# Fitting a helical minibinder to an HPt domain

A tyrosine near the N-terminus of the HPt domain-containing protein from *Fulvivirga* marks one edge of the site considered here, offering a partner both an aromatic ring and a hydroxyl. Beside it, leucines and an isoleucine form a nonpolar patch bordered by polar and charged side chains.

Target sequence: MKQYTDLTYLQELTDNDEELIIQSLKRYFNSSSSQLQSLLKSTDEQDWEGIHNSAHSLFATTQIVGITDLAKALKDIQLLAREKRDFDQIEQDVKQANEIINHSYQEIQAHLDKLQNSQ

Starting minibinder, 90 residues: EEEEGEEEEEEEGEEEEEEEIERAAVFVVWLVQDFKEQNDDEEAIKDFFRRVVRKVLRKLARESEDPEEVAKRFIEEVMKQMEKEEAEEQ

In silico complex, binder last:
Amino acid sequence: MKQYTDLTYLQELTDNDEELIIQSLKRYFNSSSSQLQSLLKSTDEQDWEGIHNSAHSLFATTQIVGITDLAKALKDIQLLAREKRDFDQIEQDVKQANEIINHSYQEIQAHLDKLQNSQ
Amino acid sequence: EEEEGEEEEEEEGEEEEEEEIERAAVFVVWLVQDFKEQNDDEEAIKDFFRRVVRKVLRKLARESEDPEEVAKRFIEEVMKQMEKEEAEEQ
Repeated sequence: MKQYTDLTYLQELTDNDEELIIQSLKRYFNSSSSQLQSLLKSTDEQDWEGIHNSAHSLFATTQIVGITDLAKALKDIQLLAREKRDFDQIEQDVKQANEIINHSYQEIQAHLDKLQNSQ
Repeated sequence: EEEEGEEEEEEEGEEEEEEEIERAAVFVVWLVQDFKEQNDDEEAIKDFFRRVVRKVLRKLARESEDPEEVAKRFIEEVMKQMEKEEAEEQ
């Protein structure tokens, strides 16, 4: 099964402080869910500024938990939305982001389970 | 040697550093907001903020050719993100 997340960045930033990593993973659920919902809504409404801003926020959020597979798609969404072109491509990239982010939640939960049961 | 985006490396290097600083600032704000949801003690919040910032700064400075410049830009970005969150609470 493909794994999209990689905790290396979090481990380096926190100096392997498990409590901080756990807090970050829990925050990821809330932040990514809200930002993804904003991206989906803005795309449905063809709101270029909303698409750009949501994709920009999602880029930071997803890269904190190491989902590098979305880096190009989210940067492309930002560029195309800023230039107000290629909406069909934006829709494809948004669909990809939606699928990967939703798949990531089971990975994040598995990471949390390991960290919260590590005694 | 594999495919390289290296012919524009310097411009992407600056863009990547800016992205890293913003990402690290977002991370700090995440942790502080989560801590504030569980704590009302302003001194504890301030202490937690300083501890997280120190950890992140240590990493950023270690990996930078200009640690003092990166630290300044990071602190500015953290303050910007914090002010943004406070304004949105209205």

All structures and outcomes described here were predicted by a model, and none was measured in an experiment.

In the starting design, helix 1 laid Phe27, Trp30 and Leu31 across the patch, while helix 2 ran along the target's Glu12, Leu13, Thr14 and Leu20. Each variant was built from and compared with the reference, meaning the best design up to that point.

## Helix 2 and the margins of the patch

The first variant combined Val26→Arg/Lys59→Phe, and predicted affinity was essentially unchanged. On helix 1, valine had rested against target Ile64, whereas arginine lay against target Ala60. On helix 2, phenylalanine kept the lysine's contacts with target Glu12 and Leu13 and also reached Tyr9. Binder Lys55 gained a salt bridge to target Asp17. The substitutions might each have been neutral or might have cancelled, and the starting design remained the reference.

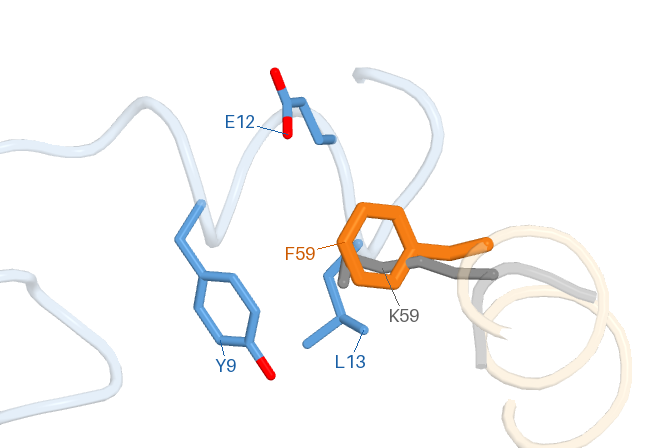
Binder Lys59→Phe is shown with the old side chain in gray, the new one in orange, and target Tyr9, Glu12 and Leu13 in blue. The close-ups each come from a single predicted structure, whose polar contacts are dashed; the discussion ignores those that don't recur across predictions.

Lys55→His, on helix 2, was expected to give a weaker binder. Lysine had stretched along target Thr14 and Leu20, but histidine only grazed Leu13, Thr14 and Asp15. A short, rigid ring probably could not follow this surface as lysine's flexible chain did.

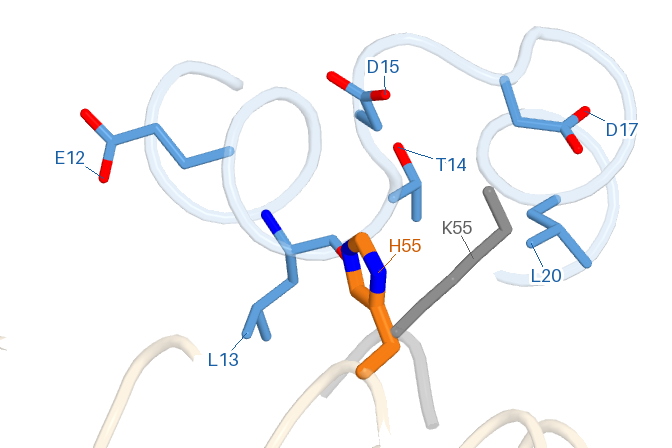
Binder Lys55→His is shown near target Leu13, Thr14, Asp15 and Leu20.

With Leu31→Tyr/Lys55→Leu, predicted affinity decreased sharply. Binder Leu31 had fitted against target Leu20, Gln23 and Ser24, of which the bulkier tyrosine retained only Leu20. Leucine at position 55 stayed on target Thr14 but traded Leu20 for Asp15. Elsewhere, binder Glu20 lost its hold on target Tyr9, and binder Arg23 gained a hydrogen bond to the backbone of target Gln63. Either substitution could have caused the decline, and neither was kept.

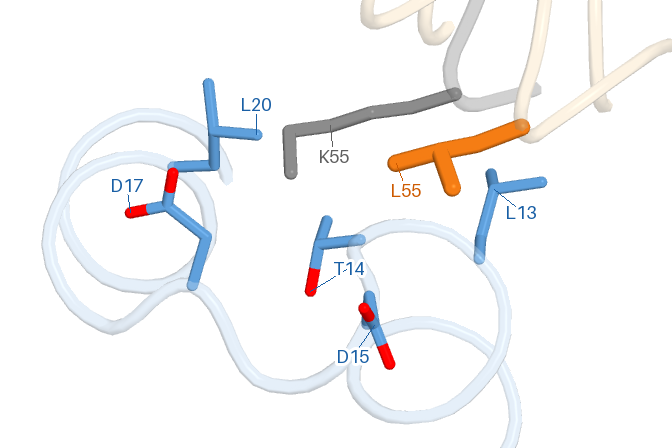
Binder Lys55→Leu appears beside target Thr14, Asp15, Asp17 and Leu20.

Lys46→Glu left predicted affinity about where it was. Neither side chain at this helix 2 position made lasting contact with the target, which probably explains why even a charge reversal mattered so little. The lysine was retained.

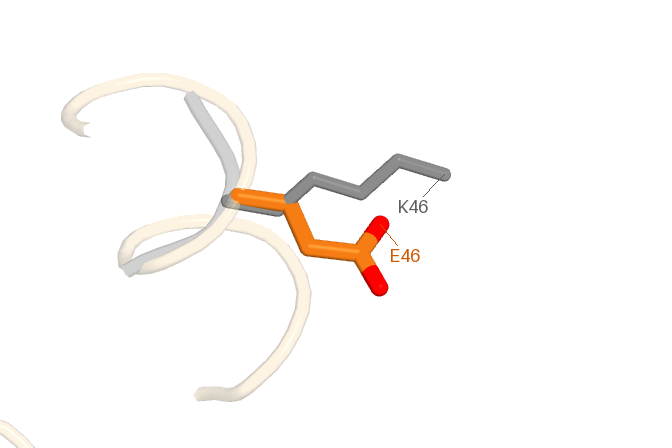
Binder Lys46→Glu is shown with no target residue close enough to be drawn.

## The binding face of helix 1

The Phe27→Tyr variant was expected to be a weaker binder than the reference. Both rings sat among target Leu10, Leu13, Thr14 and Ile64, and the added hydroxyl formed a hydrogen bond to target Ser24. Peripheral contacts appeared, including a salt bridge from binder Lys55 to target Asp17, but binder Glu19 came off target Phe59 and binder Glu20 off target Tyr9. A hydroxyl must shed water to enter nonpolar surroundings, and the new bond may not have repaid that cost.

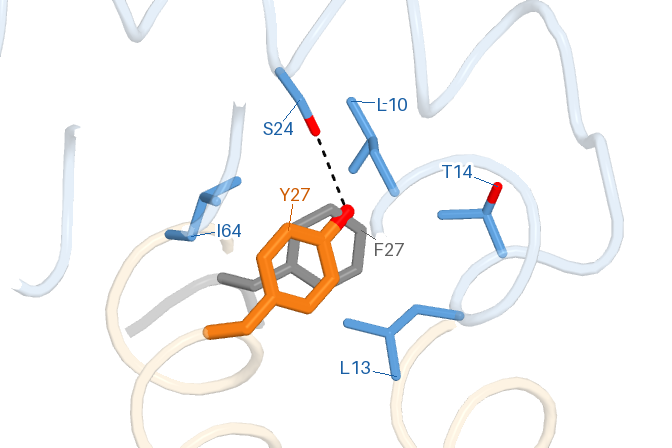
Binder Phe27→Tyr sits among target Leu10, Leu13, Thr14, Ser24 and Ile64.

Glu19→Val, earlier in the same helix, decreased predicted affinity. Glutamate had leaned on target Phe59 while forming a salt bridge with target Lys75. Valine preserved only the contact with the ring, suggesting that the charge pair was useful. The starting design was still the reference.

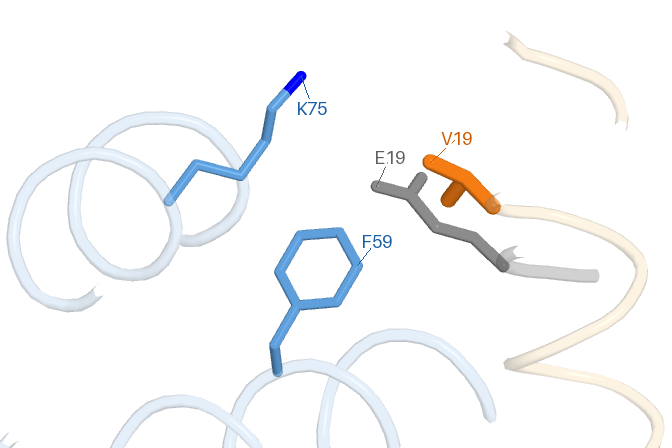
Binder Glu19→Val faces target Phe59 and Lys75.

Ala24→Val/Leu31→His, both on helix 1, increased predicted affinity. Alanine had hardly reached target Tyr9, whereas the larger valine settled against target Leu13. Histidine maintained the leucine's contacts with target Leu20, Gln23 and Ser24, adding hydrogen bonds to Gln23, Ser24 and the Leu20 backbone. Better nonpolar filling and better polar pairing were both plausible causes, but their shares could not be separated. This variant became the reference.

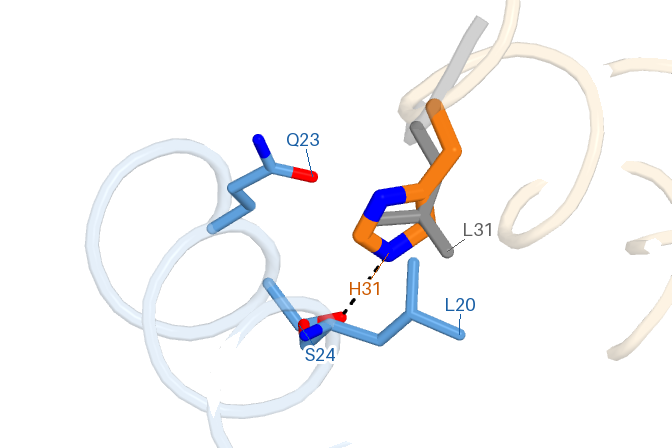
Binder Leu31→His lies beside target Leu20, Gln23 and Ser24.

## Aromatic positions on the two helices

Lys59→Phe, now made alone, was expected to yield a stronger binder. In the reference, this helix 2 lysine touched only target Leu13, while phenylalanine spanned Tyr9, Glu12 and Leu13. Binder Arg23 also gained a hydrogen bond to target Tyr9 and contact with Ala60, although binder Glu20 no longer rested on that tyrosine and binder Lys84 lost a hydrogen bond to target Ser57.

The broad ring probably covered this edge of the patch more fully, and it was carried forward. Its earlier neutral showing could have reflected either the accompanying Val26→Arg or the different residues then at binder positions 24 and 31.

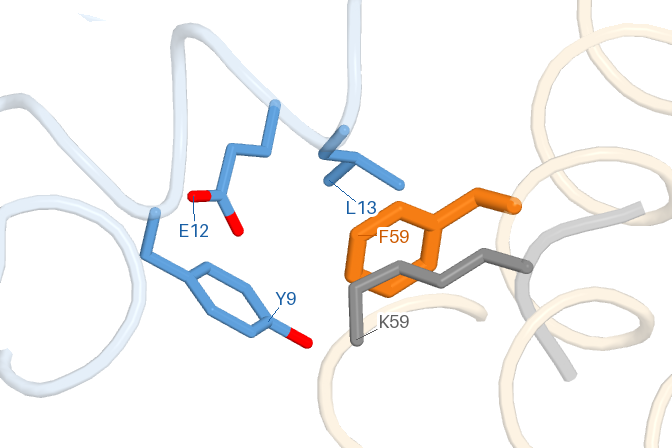
Binder Lys59→Phe is drawn with target Tyr9, Glu12 and Leu13.

Phe48→Tyr, also on helix 2, made no appreciable difference to predicted affinity. A glancing contact with target Leu20 gave way to a hydrogen bond with target Gln23. Bonds at an interface's rim compete with water, so this one may have brought little net gain. Phenylalanine stayed.

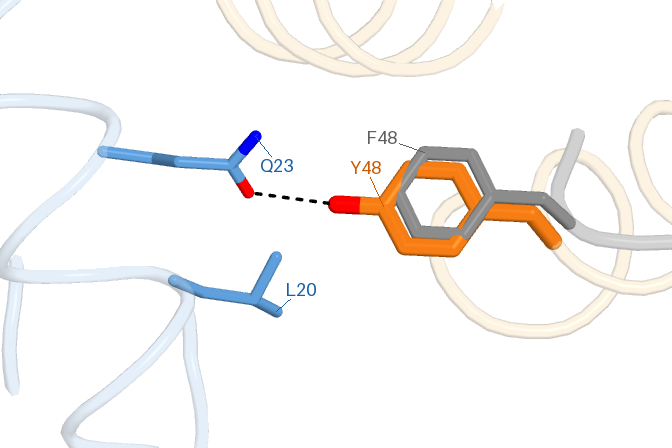
Binder Phe48→Tyr appears near target Leu20 and Gln23.

Back on helix 1, Phe27→His was expected to make a much weaker binder. The reference phenylalanine contacted target Leu10, Leu13 and Thr14. Histidine kept the leucines, exchanged Thr14 for Ile64 and hydrogen-bonded to target Ser24. Binder Lys55 lost its contact with target Thr14, including a backbone hydrogen bond present in this reference. As with tyrosine, a bond to the serine apparently did not compensate for placing polar atoms in the patch.

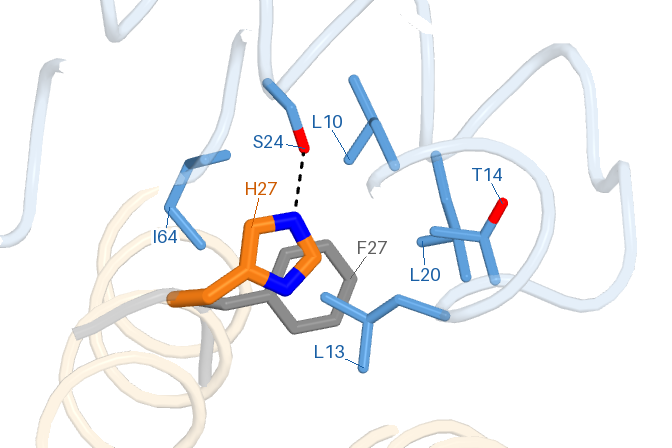
Binder Phe27→His is shown among target Leu10, Leu13, Thr14, Ser24 and Ile64.

For the pair Phe27→His/Lys55→His, predicted affinity fell steeply. Binder His27 met target Leu13 and Ile64 and again bonded to Ser24, but lacked the phenylalanine's contacts with Leu10 and Thr14. Binder His55 touched target Thr14 and Asp15, giving up Leu20 and the backbone hydrogen bond. New salt bridges, from binder Arg51 to target Asp17 and binder Arg62 to target Glu12, did not rescue substitutions that had each been unfavorable alone.

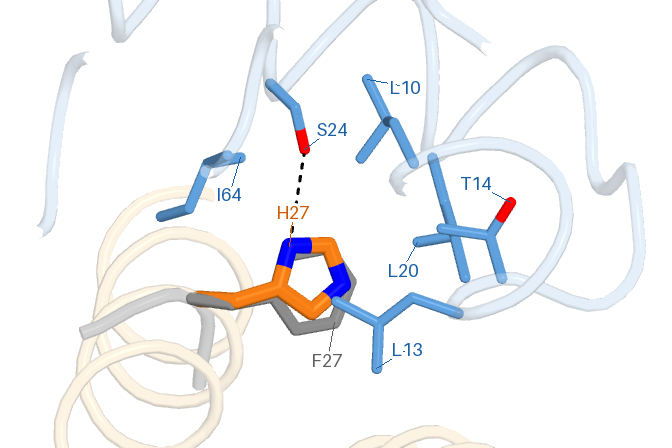
Binder Phe27→His, from the double variant, is drawn with target Leu10, Leu13, Ser24 and Ile64.

## Around target Tyr9, Leu13 and Thr14

The Arg23→Ile variant was expected to bind about as well as the reference. On helix 1, arginine had hydrogen-bonded to target Tyr9 and lain along Tyr9, Ala60, Gln63 and Ile64. Isoleucine gave up that bond and Ile64 but reached target Phe59, while binder Val26 and Phe48 gained contact with target Ala60 and Leu20, respectively. Added nonpolar contact may have balanced the losses. The reference kept its arginine.

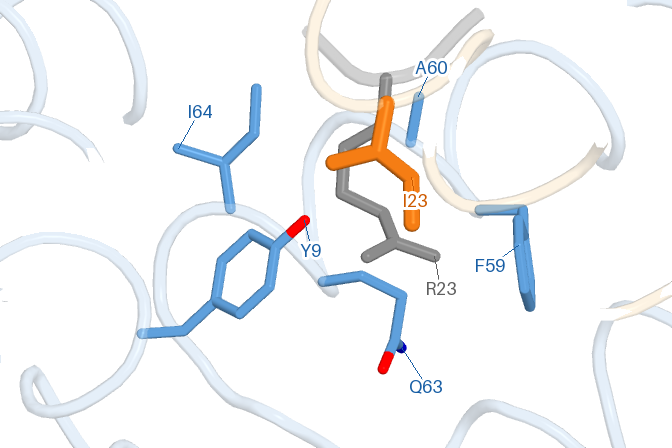
Binder Arg23→Ile is shown with target Tyr9, Phe59, Ala60, Gln63 and Ile64.

Phe27→Leu/Asp34→Glu, both on helix 1, lowered predicted affinity. Either acid at position 34 formed a salt bridge with target Arg27. Leucine touched target Leu13 and Ile64 but missed Leu10 and Thr14, and binder Lys55 lost its bond to the target backbone. The contacts pointed toward leucine being too small to replace the ring, although this variant did not isolate it.

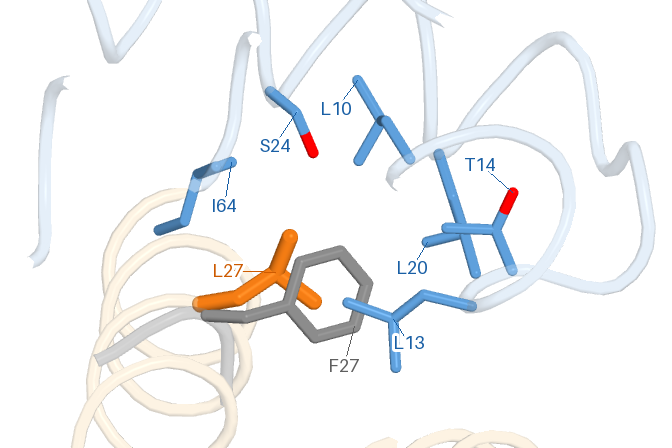
Binder Phe27→Leu lies near target Leu10, Leu13, Thr14 and Ile64.

With Glu19→Arg/Phe27→Arg, the design was expected to be a far weaker binder. It could not be placed reliably on the target, so its new contacts were unknown. Chemistry suggested two liabilities: a positive charge where glutamate had paired with target Lys75, and another where phenylalanine had nestled against target Leu10 and Leu13.

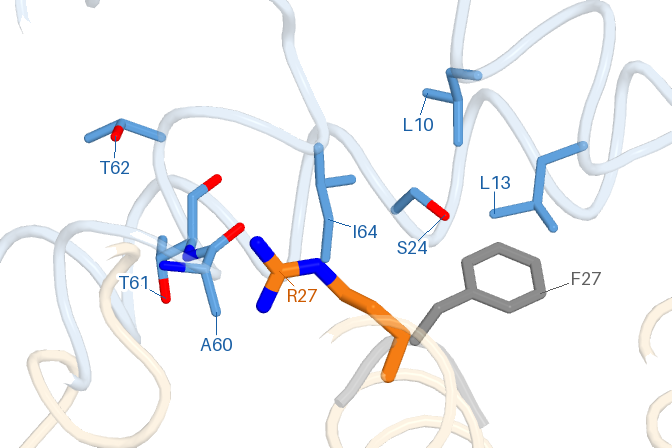
Binder Phe27→Arg, with the variant laid onto the reference pose, is shown near target Leu10, Leu13, Ser24 and Ile64.

Phe59→Leu, on binder helix 2, brought a large decrease in predicted affinity. Leucine still met target Glu12 and Leu13 but fell short of Tyr9. Helix 1 lost interactions too: Glu20's hydrogen bond to target Tyr9, Arg23's contact with target Ala60 and Val24's with target Leu13. Since neither lysine nor leucine reached the tyrosine, the ring's size and shape seemed to matter beyond simple hydrophobicity.

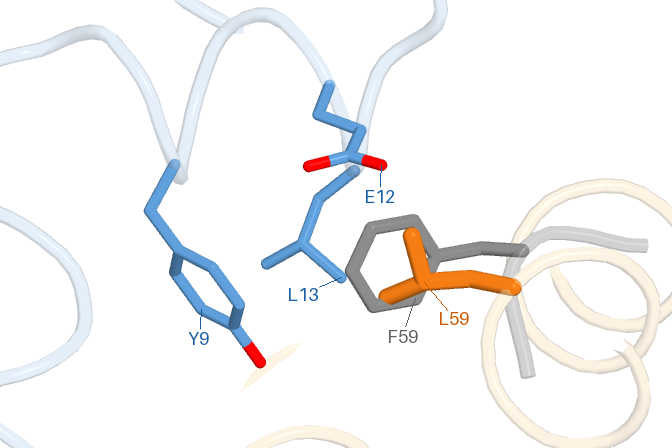
Binder Phe59→Leu appears beside target Tyr9, Glu12 and Leu13.

After Lys55→Ala, the expectation was a much weaker binder. Lysine had run along target Thr14 and Leu20 and hydrogen-bonded to the Thr14 backbone, whereas alanine made no persistent contact. Together with the histidine result, this suggested that the position benefited from a long carbon chain ending in a hydrogen-bond donor.

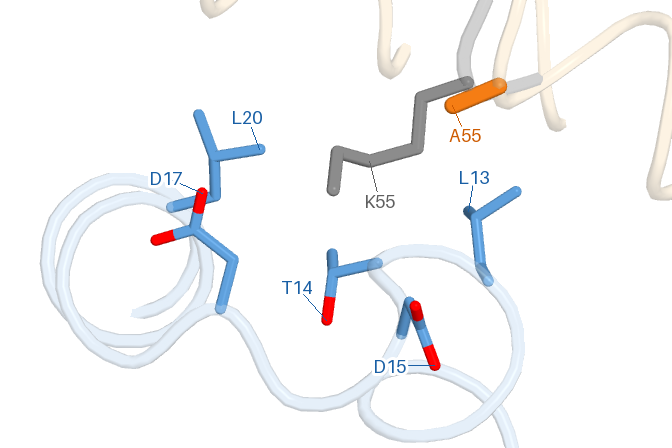
Binder Lys55→Ala is drawn with target Thr14, Asp15, Asp17 and Leu20.

Arg23→Met/Val56→Lys decreased predicted affinity greatly. Methionine covered the same target residues as arginine, without the hydrogen bond to Tyr9. On helix 2, lysine still touched target Leu13 but brought a charge to a nonpolar contact. Despite gains elsewhere, including a salt bridge from binder Glu37 to target Arg27, binder His31 and Lys55 both lost their bonds to the target backbone. Position 23 had tolerated isoleucine, so Val56→Lys was the likelier cause, though it was never tested alone.

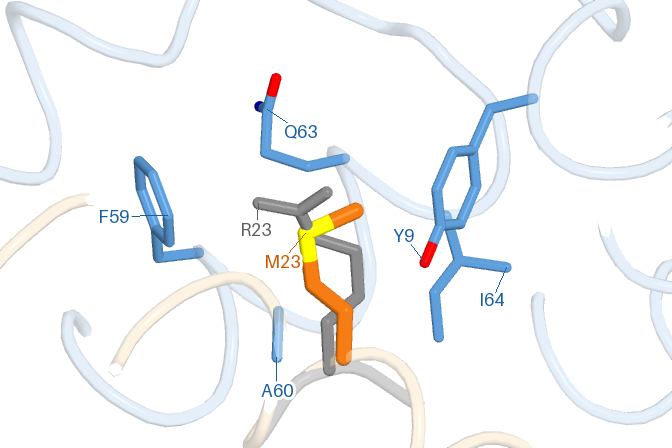
Binder Arg23→Met is shown beside target Tyr9, Ala60, Gln63 and Ile64.

## The interface as a whole

The best design overall carried Ala24→Val/Leu31→His/Lys59→Phe and was expected to be a much stronger binder than the starting design. Its interface was modelled with confidence.

Final sequence: EEEEGEEEEEEEGEEEEEEEIERVAVFVVWHVQDFKEQNDDEEAIKDFFRRVVRKVLRFLARESEDPEEVAKRFIEEVMKQMEKEEAEEQ

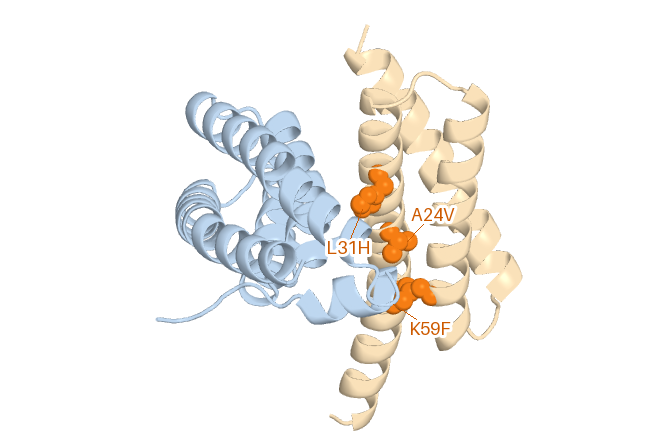
The final complex is shown with the target in pale blue, the binder in pale orange, and the side chains that differ from the start as orange spheres.

The predictions favored nonpolar cover for target Tyr9, Leu10 and Leu13, provided by phenylalanines at binder positions 27 and 59 with valines at 24 and 56 alongside. Binder Trp30 lay against target Ser24, Arg27, Ser31, Thr61 and Ile64, but its contribution was never tested. Around this core, they favored polar side chains with well-placed partners: binder Glu19 opposite target Lys75, binder Lys55 reaching the backbone of target Thr14, and binder His31, introduced together with Val24, bonding to target Ser24 and the Leu20 backbone. The single substitutions at binder positions 23, 46 and 48 made little difference.

The predictions argued against polar or charged groups at binder position 27, smaller side chains in place of either core phenylalanine, a shorter residue at 55, removal of the acid at 19 and, more tentatively, a charge at 56. Extra hydrogen bonds or salt bridges did not raise predicted affinity when they came at the expense of the nonpolar core.